# A nanobody against an aspartate/homoserine dehydrogenase domain protein

Our target is an aspartate/homoserine dehydrogenase NAD-binding domain-containing protein from Thioalkalivibrio.

Target sequence: MAIQIAIVGLGRVGGRFLELLLDSDTPGMEISAVSEQGDTDGRKLAQARGIPVESVEEILARGDQVDVVYDLTGQAEVRQRLREGMQRGGNCHTVVAPEVMAHLTWSLLTHEAPPDVHANMGY

Starting nanobody, numbered sequentially along its chain: QVQLQESGGGLVQAGGSLRLSCAASGSISNFVFNGWYRQAPGKQRELLASISINGNKYYADSVKDRFTISRDNAKNTVYLQINSLKPEDTAVYYCNSLRSISAEGYYDYWGQGTQVTVSS

Structure prediction before any mutation:
Amino acid sequence: MAIQIAIVGLGRVGGRFLELLLDSDTPGMEISAVSEQGDTDGRKLAQARGIPVESVEEILARGDQVDVVYDLTGQAEVRQRLREGMQRGGNCHTVVAPEVMAHLTWSLLTHEAPPDVHANMGY
Amino acid sequence: QVQLQESGGGLVQAGGSLRLSCAASGSISNFVFNGWYRQAPGKQRELLASISINGNKYYADSVKDRFTISRDNAKNTVYLQINSLKPEDTAVYYCNSLRSISAEGYYDYWGQGTQVTVSS
């Protein structure tokens, strides 16, 4: 049974992370849905690959059918929406992974240093 | 702009049942979550049950197996069946609905509440 992943935020970081996951032939994971408000390259990629583009709230309405949500927005508002949606659905299953977990995942898959697109995370 | 109106509350003996209704002034088909909360005097409002647009349901442990949430999109109504009522279930019951506006945001709607009073 594959680990179900959602990605919130498909800007520079999230778009690159989505590309990495889609280019990886890593068994045991699937991308259930993504969330992106803007008309970014990452959003276009998700649409081209038939991955649903949903709001944070729609992703969380999937309940325990989503194992991990990567929050790659760096926005406190998005973290709050994720927290509230987890509470509203009584979700004790889904793990919200911050950007550093995407960096760890990147490094493990590529054997390279994390991407240099996180200037707003610098410290 | 959606308005929510609860009904079906009232006075009931312990062990009895009520069916609470939450009628919306517009379509509920795009509501991502619908929920029922209650607030007893001097206590904080607590989530009792929710149902998502995908049909996933949640129940708080205190009401699990006694309460049932459902929604009827054709009638724009969300229901809470409350069975085996106890005096500690006495509270004002509120419905809540969350409507997503694309990926950008949401509206959070609350009803005015309906009183449920359970006598021993």

Every structure and binding outcome we discuss is a computed prediction, untested by experiment.

## 1. p.Val32Ile and p.Phe33Leu

We begin in the nanobody's CDR1, where Val32 rests against target Glu57 and Glu58, and Phe33 against Ala61, Arg88 and Gly89. With both substituted, predicted affinity falls sharply, so the starting design remains the current lead. No reliable binding arrangement emerges. Leucine may be a poor replacement for a flat ring, though either substitution could be responsible.

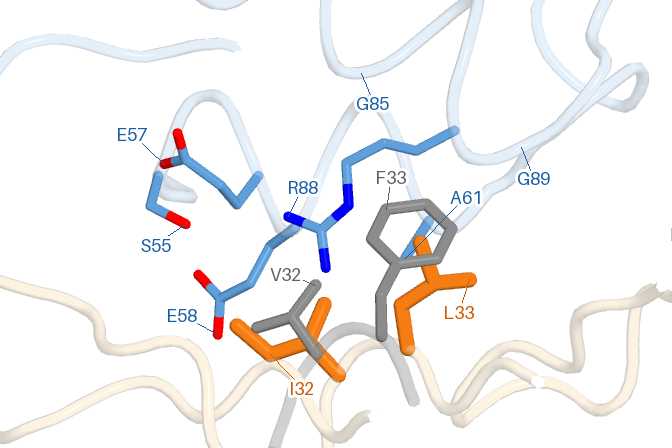
Substitutions p.Val32Ile and p.Phe33Leu near target Glu57, Ala61 and Arg88, with old side chains gray, new ones orange and target residues blue. Each close-up shows one of several predicted models, with close polar atoms joined by dashes; the text goes by what most predictions agree on, which may be fewer bonds.

## 2. p.Phe33Arg and p.Ser52Phe

Here we change Phe33 along with CDR2's Ser52, which touches target Ala61 and hydrogen-bonds to its backbone. Predicted binding is much weaker, and the placement is uncertain. Arginine could repel target Arg88, while phenylalanine cannot make serine's side-chain bond.

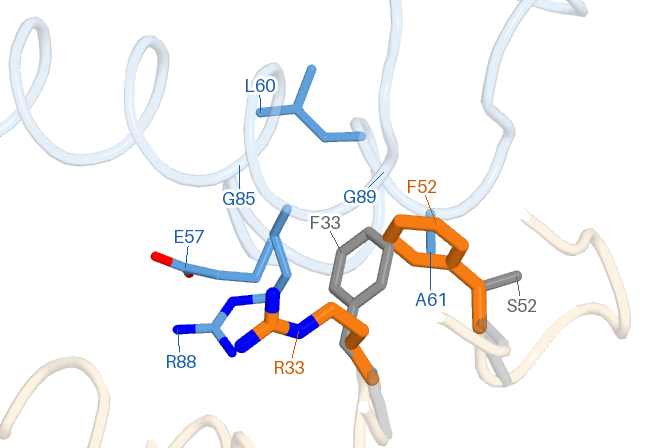
Substitutions p.Phe33Arg and p.Ser52Phe, overlaid on the earlier pose, with target Ala61 and Arg88.

## 3. p.Phe33Ser and p.Asn96Asp

Both original residues meet target Arg88, Phe33 by packing and CDR3's Asn96 through a hydrogen bond. This design badly underperforms in silico and finds no convincing position. Aspartate should suit an arginine, but any benefit may be outweighed by losing the ring.

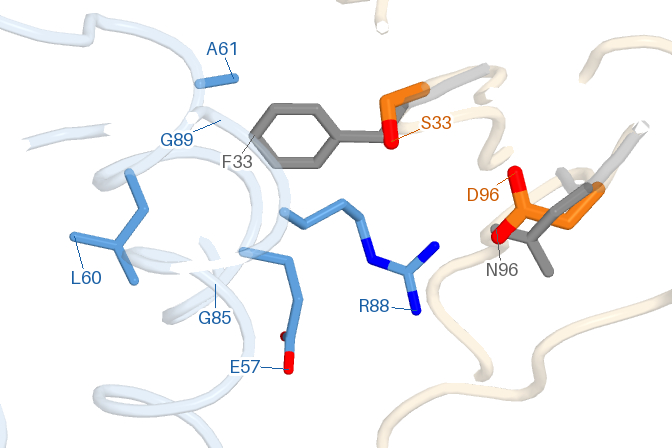
Substitutions p.Phe33Ser and p.Asn96Asp, superposed on the earlier pose, with target Arg88 and Gly89.

## 4. p.Phe33Leu and p.Ser100Gly

Now we alter the ring over target Ala61, Arg88 and Gly89 together with CDR3's Ser100, which hydrogen-bonds to target Ser55. The pair comes out far behind in the prediction, with no dependable interface to inspect. Suspicion grows around Phe33, although glycine also removes a hydroxyl and may loosen the loop.

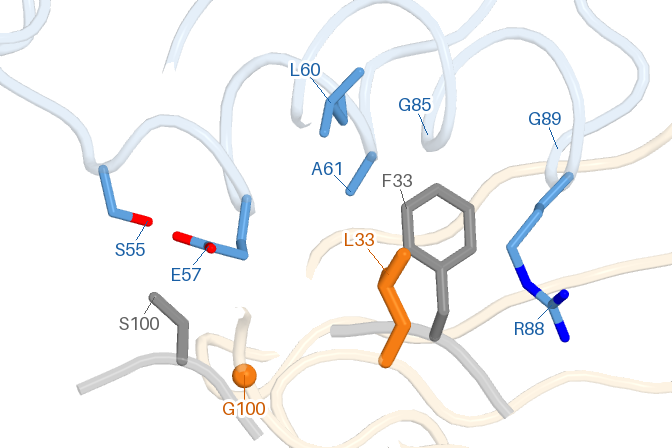
Substitutions p.Phe33Leu and p.Ser100Gly with target Ser55, Ala61 and Arg88.

## 5. p.Val32Ile and p.Glu104Phe

Val32 lies against target Glu57 and Glu58, and CDR3's Glu104 against target Gln37. Predicted affinity falls, and we keep the starting design. Ile32 preserves valine's contacts, while Phe104 retains Gln37, reaches Val78 and makes a backbone hydrogen bond to Arg81. These added contacts leave the decline unexplained.

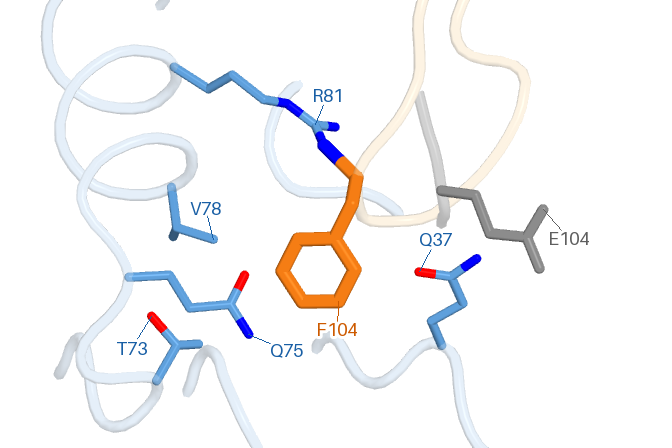
Substitution p.Glu104Phe with target Gln37, Val78 and Arg81.

## 6. p.Asn56Arg and p.Leu98Tyr

In CDR2, Asn56 hydrogen-bonds to the backbone of target Ala61 and Arg62. In CDR3, Leu98 touches target Glu57 and Arg88. Predicted binding is stronger, making this design the current lead.

The nanobody shifts. Arg56 forms a salt bridge with Asp64 and leans on Gln65 in a target loop. Tyr98 lies along a target helix at Glu84, Gly85 and Arg88, bonding to the Arg81 backbone. Glycine leaves room for a ring, so both shape and charge matching may help. Nanobody Phe33 also gains target Leu60, while Ser100 trades Ser55 for Glu57.

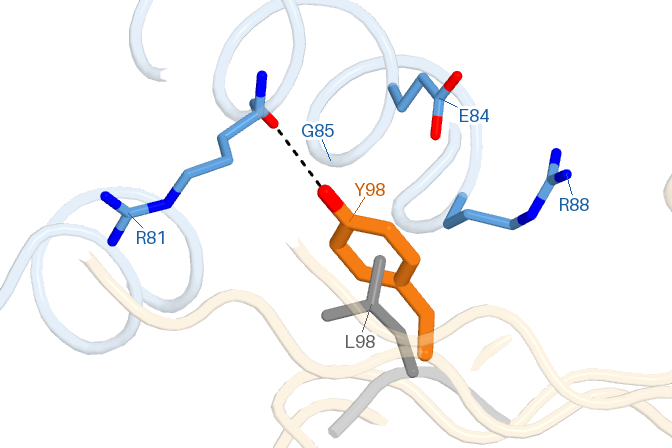
Substitution p.Leu98Tyr, with the old binder laid onto the new pose, beside target Arg81, Glu84, Gly85 and Arg88.

## 7. p.Tyr106Phe and p.Asp108Thr

Further along CDR3, Tyr106 contacts target Gln80, Arg81 and Glu84. Asp108 forms a salt bridge with target Arg88, though it sits near the like-charged Glu84. Predicted affinity drops steeply, and the model cannot place the nanobody with confidence. Losing the salt bridge may cost more than relieving the repulsion gains, but tyrosine's hydroxyl disappears too.

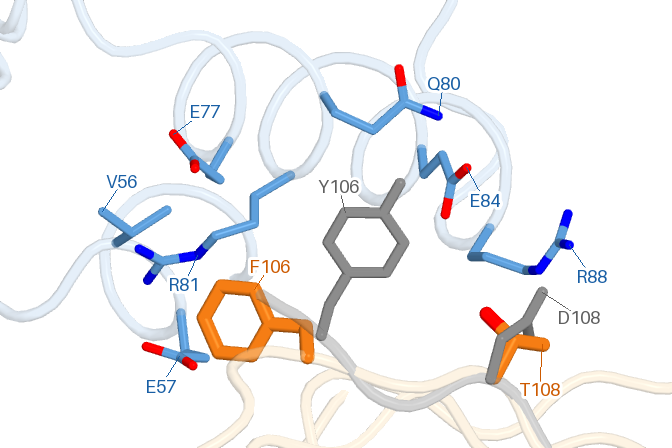
Substitutions p.Tyr106Phe and p.Asp108Thr, overlaid on the earlier pose, with target Arg81, Glu84 and Arg88.

## 8. p.Asn96Gln and p.Ile101Gln

In the current lead, Asn96 only grazes target Arg88, and CDR3's Ile101 bonds through its backbone to target Glu57. The double glutamine design underperforms by a wide margin in silico. No trustworthy complex results, and those modest contacts offer little explanation. Perhaps the longer side chains disturb the loop.

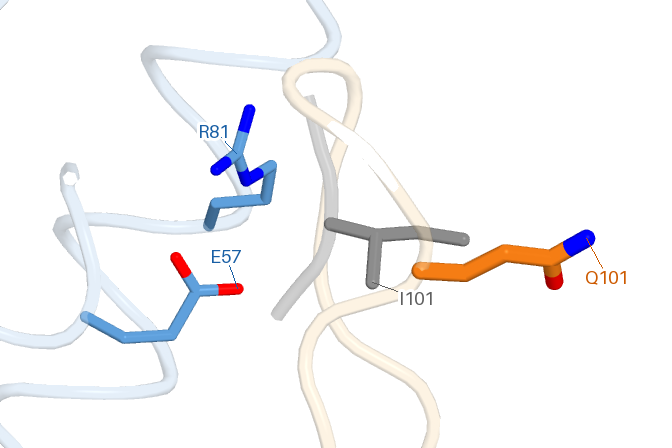
Substitution p.Ile101Gln, superposed on the earlier pose, with target Glu57 and Arg81.

## 9. p.Ile101Ala and p.Ser102Gly

We pair Ile101, with its backbone bond to target Glu57, and its neighbour Ser102, which brushes target Arg81. This design comes out ahead in the prediction and becomes the current lead. Ala101 has no consistent target contact, while the Gly102 backbone hydrogen-bonds to Arg81. Smaller residues may let the loop settle more comfortably, though we cannot divide the credit.

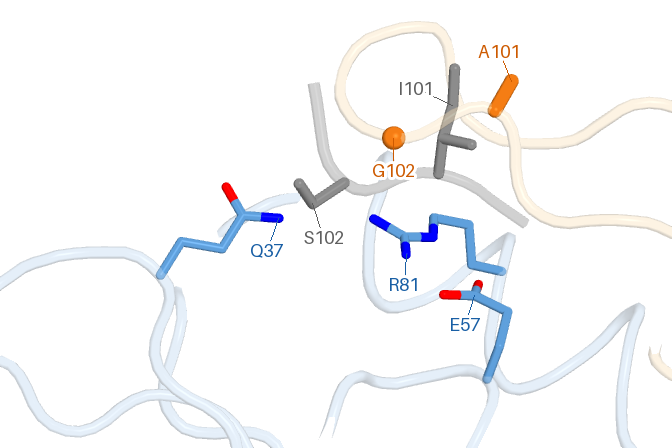
Substitutions p.Ile101Ala and p.Ser102Gly with target Gln37, Glu57 and Arg81.

## 10. p.Tyr58Asn and p.Tyr98His

CDR2's Tyr58 rests on target Gly90, while Tyr98 covers Glu84, Gly85 and Arg88 and bonds to the Arg81 backbone. Predicted binding is far weaker, so the current lead stands. The nanobody docks differently, with Asn58 bonding to target Asp25 and His98 to Asp23. The smaller, more polar pair may offer too little packing to hold the previous site.

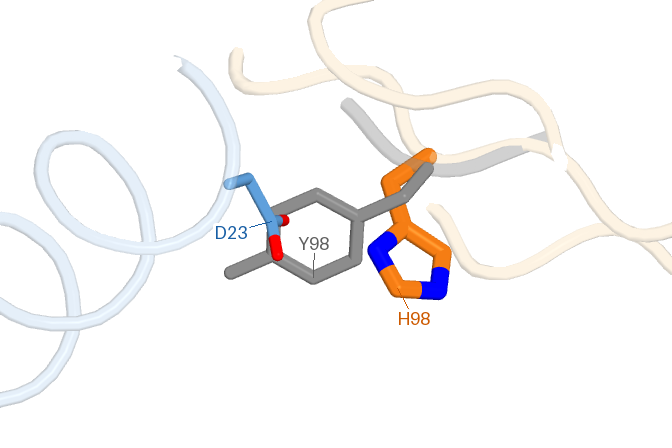
Substitution p.Tyr98His, with the old binder laid onto the new pose, beside target Asp23.

## 11. p.Phe33Leu and p.Gly102Gln

Phe33 now spans target Leu60, Gly85, Arg88 and Gly89, and Gly102 has its backbone bond to target Arg81. We see a large fall in predicted affinity, with no credible docking. Leucine again accompanies a loss, but glutamine could also restrict the CDR3 loop.

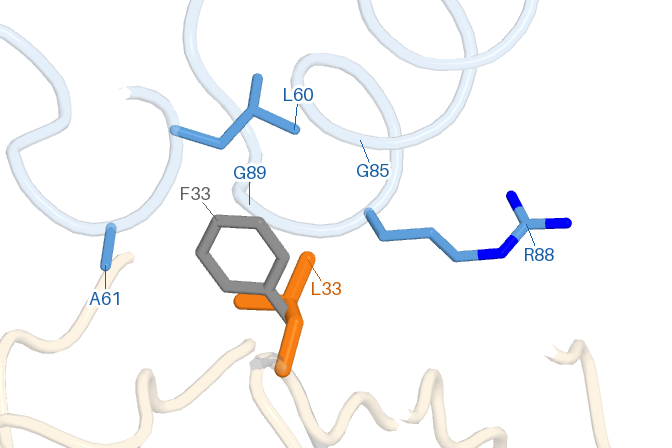
Substitution p.Phe33Leu, overlaid on the earlier pose, with target Leu60, Gly85, Arg88 and Gly89.

## 12. p.Phe33Tyr and p.Gly102Ser

We revisit the same two residues, the ring between target Leu60 and Gly89 and the glycine bonded to Arg81. In the prediction, this design lands well behind. Tyr33 keeps Arg88 and Gly89 and bonds to the Leu60 backbone, but no longer packs against Leu60 or Gly85. Ser102 makes no lasting contact, and nanobody Ser100 loses its bond to Glu57. The extra hydroxyl may displace the ring, or serine may stiffen the loop.

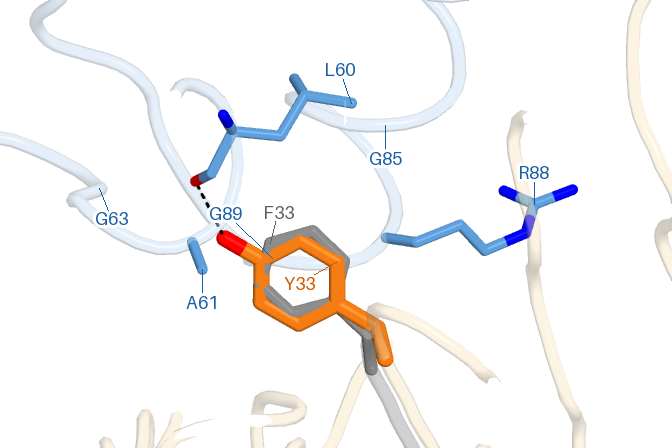
Substitution p.Phe33Tyr with target Leu60, Gly85, Arg88 and Gly89.

## 13. p.Arg56His and p.Tyr58Leu

Back in CDR2, Arg56 pairs with target Asp64 and touches Gln65, while Tyr58 sits on target Gly90. The design outperforms the current lead in silico and takes its place.

His56 hydrogen-bonds to Asp64 and nestles against Arg62 and Gln65, so a salt bridge seems dispensable here. Leu58 contacts Asp64 and Asn91. Nanobody Ser50 switches its bond from the Arg88 backbone to that of Gly89, and Ser52 regains the Ala61 backbone. Although Tyr98 loses its Arg81 bond and Gly85 contact, the more compact pair may seat CDR2 better against the target's loops.

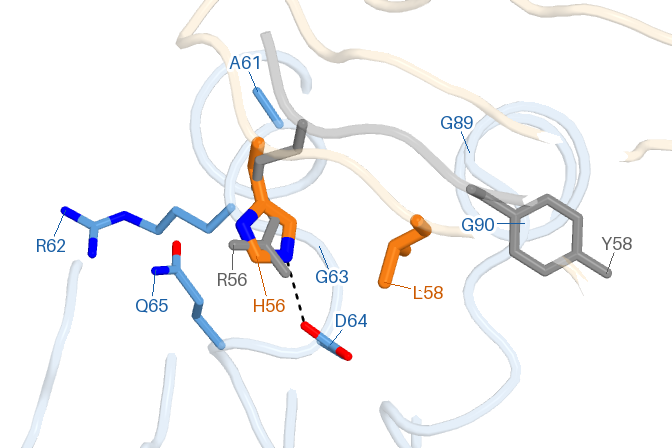
Substitutions p.Arg56His and p.Tyr58Leu with target Arg62, Asp64, Gln65 and Gly90.

## 14. p.Ser52Phe and p.Gly102Glu

Ser52 touches target Ala61 and bonds to its backbone, while Gly102 now just skims target Glu77. Predicted binding weakens greatly. Phe52 contacts Ala61, Gly63 and Gly89 without that bond, and Glu102 lies against Arg81. Despite some gains elsewhere, nanobody Phe33 loses Leu60 and Gly85, suggesting that the added bulk unseats it.

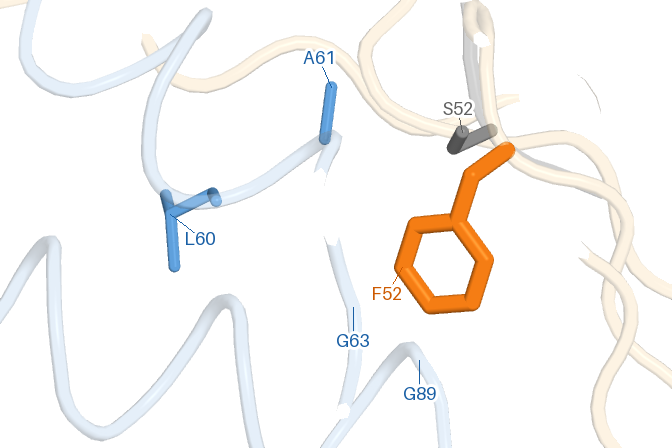
Substitution p.Ser52Phe with target Leu60, Ala61, Gly63 and Gly89.

## 15. p.Ser50Thr and p.Tyr98Asp

CDR2's Ser50 touches target Gly89 and bonds to its backbone, and Tyr98 lies against target Glu84 and Arg88. This design comes out behind in the prediction. Thr50 preserves serine's contacts, while Asp98 forms a salt bridge with Arg88 but loses Glu84. Charge pairing may not repay the lost aromatic surface, though threonine could share the blame.

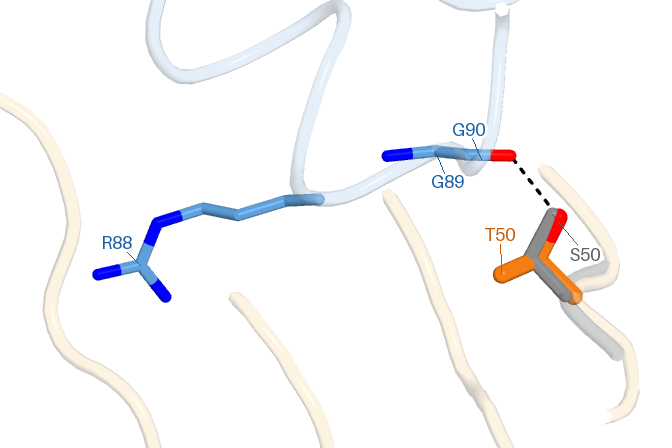
Substitution p.Ser50Thr with target Arg88, Gly89 and Gly90.

## What this target wants

Our best is design 13, with far stronger predicted binding than the start. It carries p.Asn56His, p.Tyr58Leu, p.Leu98Tyr, p.Ile101Ala and p.Ser102Gly.

Final sequence: QVQLQESGGGLVQAGGSLRLSCAASGSISNFVFNGWYRQAPGKQRELLASISINGHKLYADSVKDRFTISRDNAKNTVYLQINSLKPEDTAVYYCNSYRSAGAEGYYDYWGQGTQVTVSS

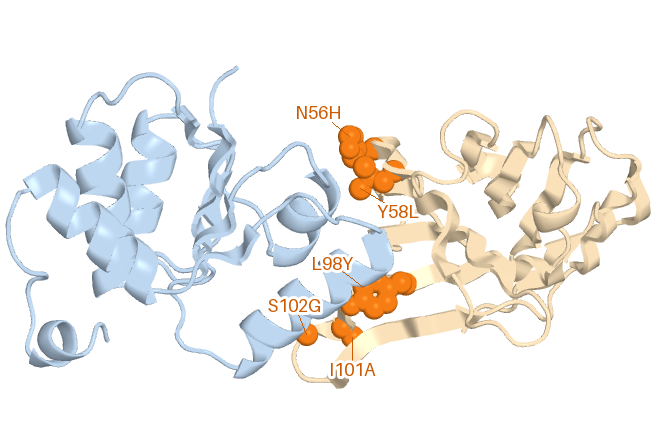
The whole final complex, with the target pale blue, the nanobody pale orange and side chains differing from the start as orange spheres.

The predictions favor rings against the target's helices: Phe33 over Leu60, Gly85, Arg88 and Gly89, and Tyr98 along Glu84 and Arg88. They also favor keeping acidic Asp108 opposite Arg88. Small polar residues supply hydrogen bonds, from Ser50 to the Gly89 backbone, Ser52 and Asn54 to the Ala61 backbone, and Ser100 to Glu57, which Val32 also touches. Histidine at nanobody position 56 and leucine at 58 suit the target loops around Asp64 and Asn91, while alanine and glycine are preferred at 101 and 102.

Because every substitution came with a partner, these preferences remain inferences. On that footing, the predictions argue against replacing Phe33, adding bulk at nanobody positions 52 or 102, removing the charge at 108, or exchanging Tyr98 for a smaller polar residue.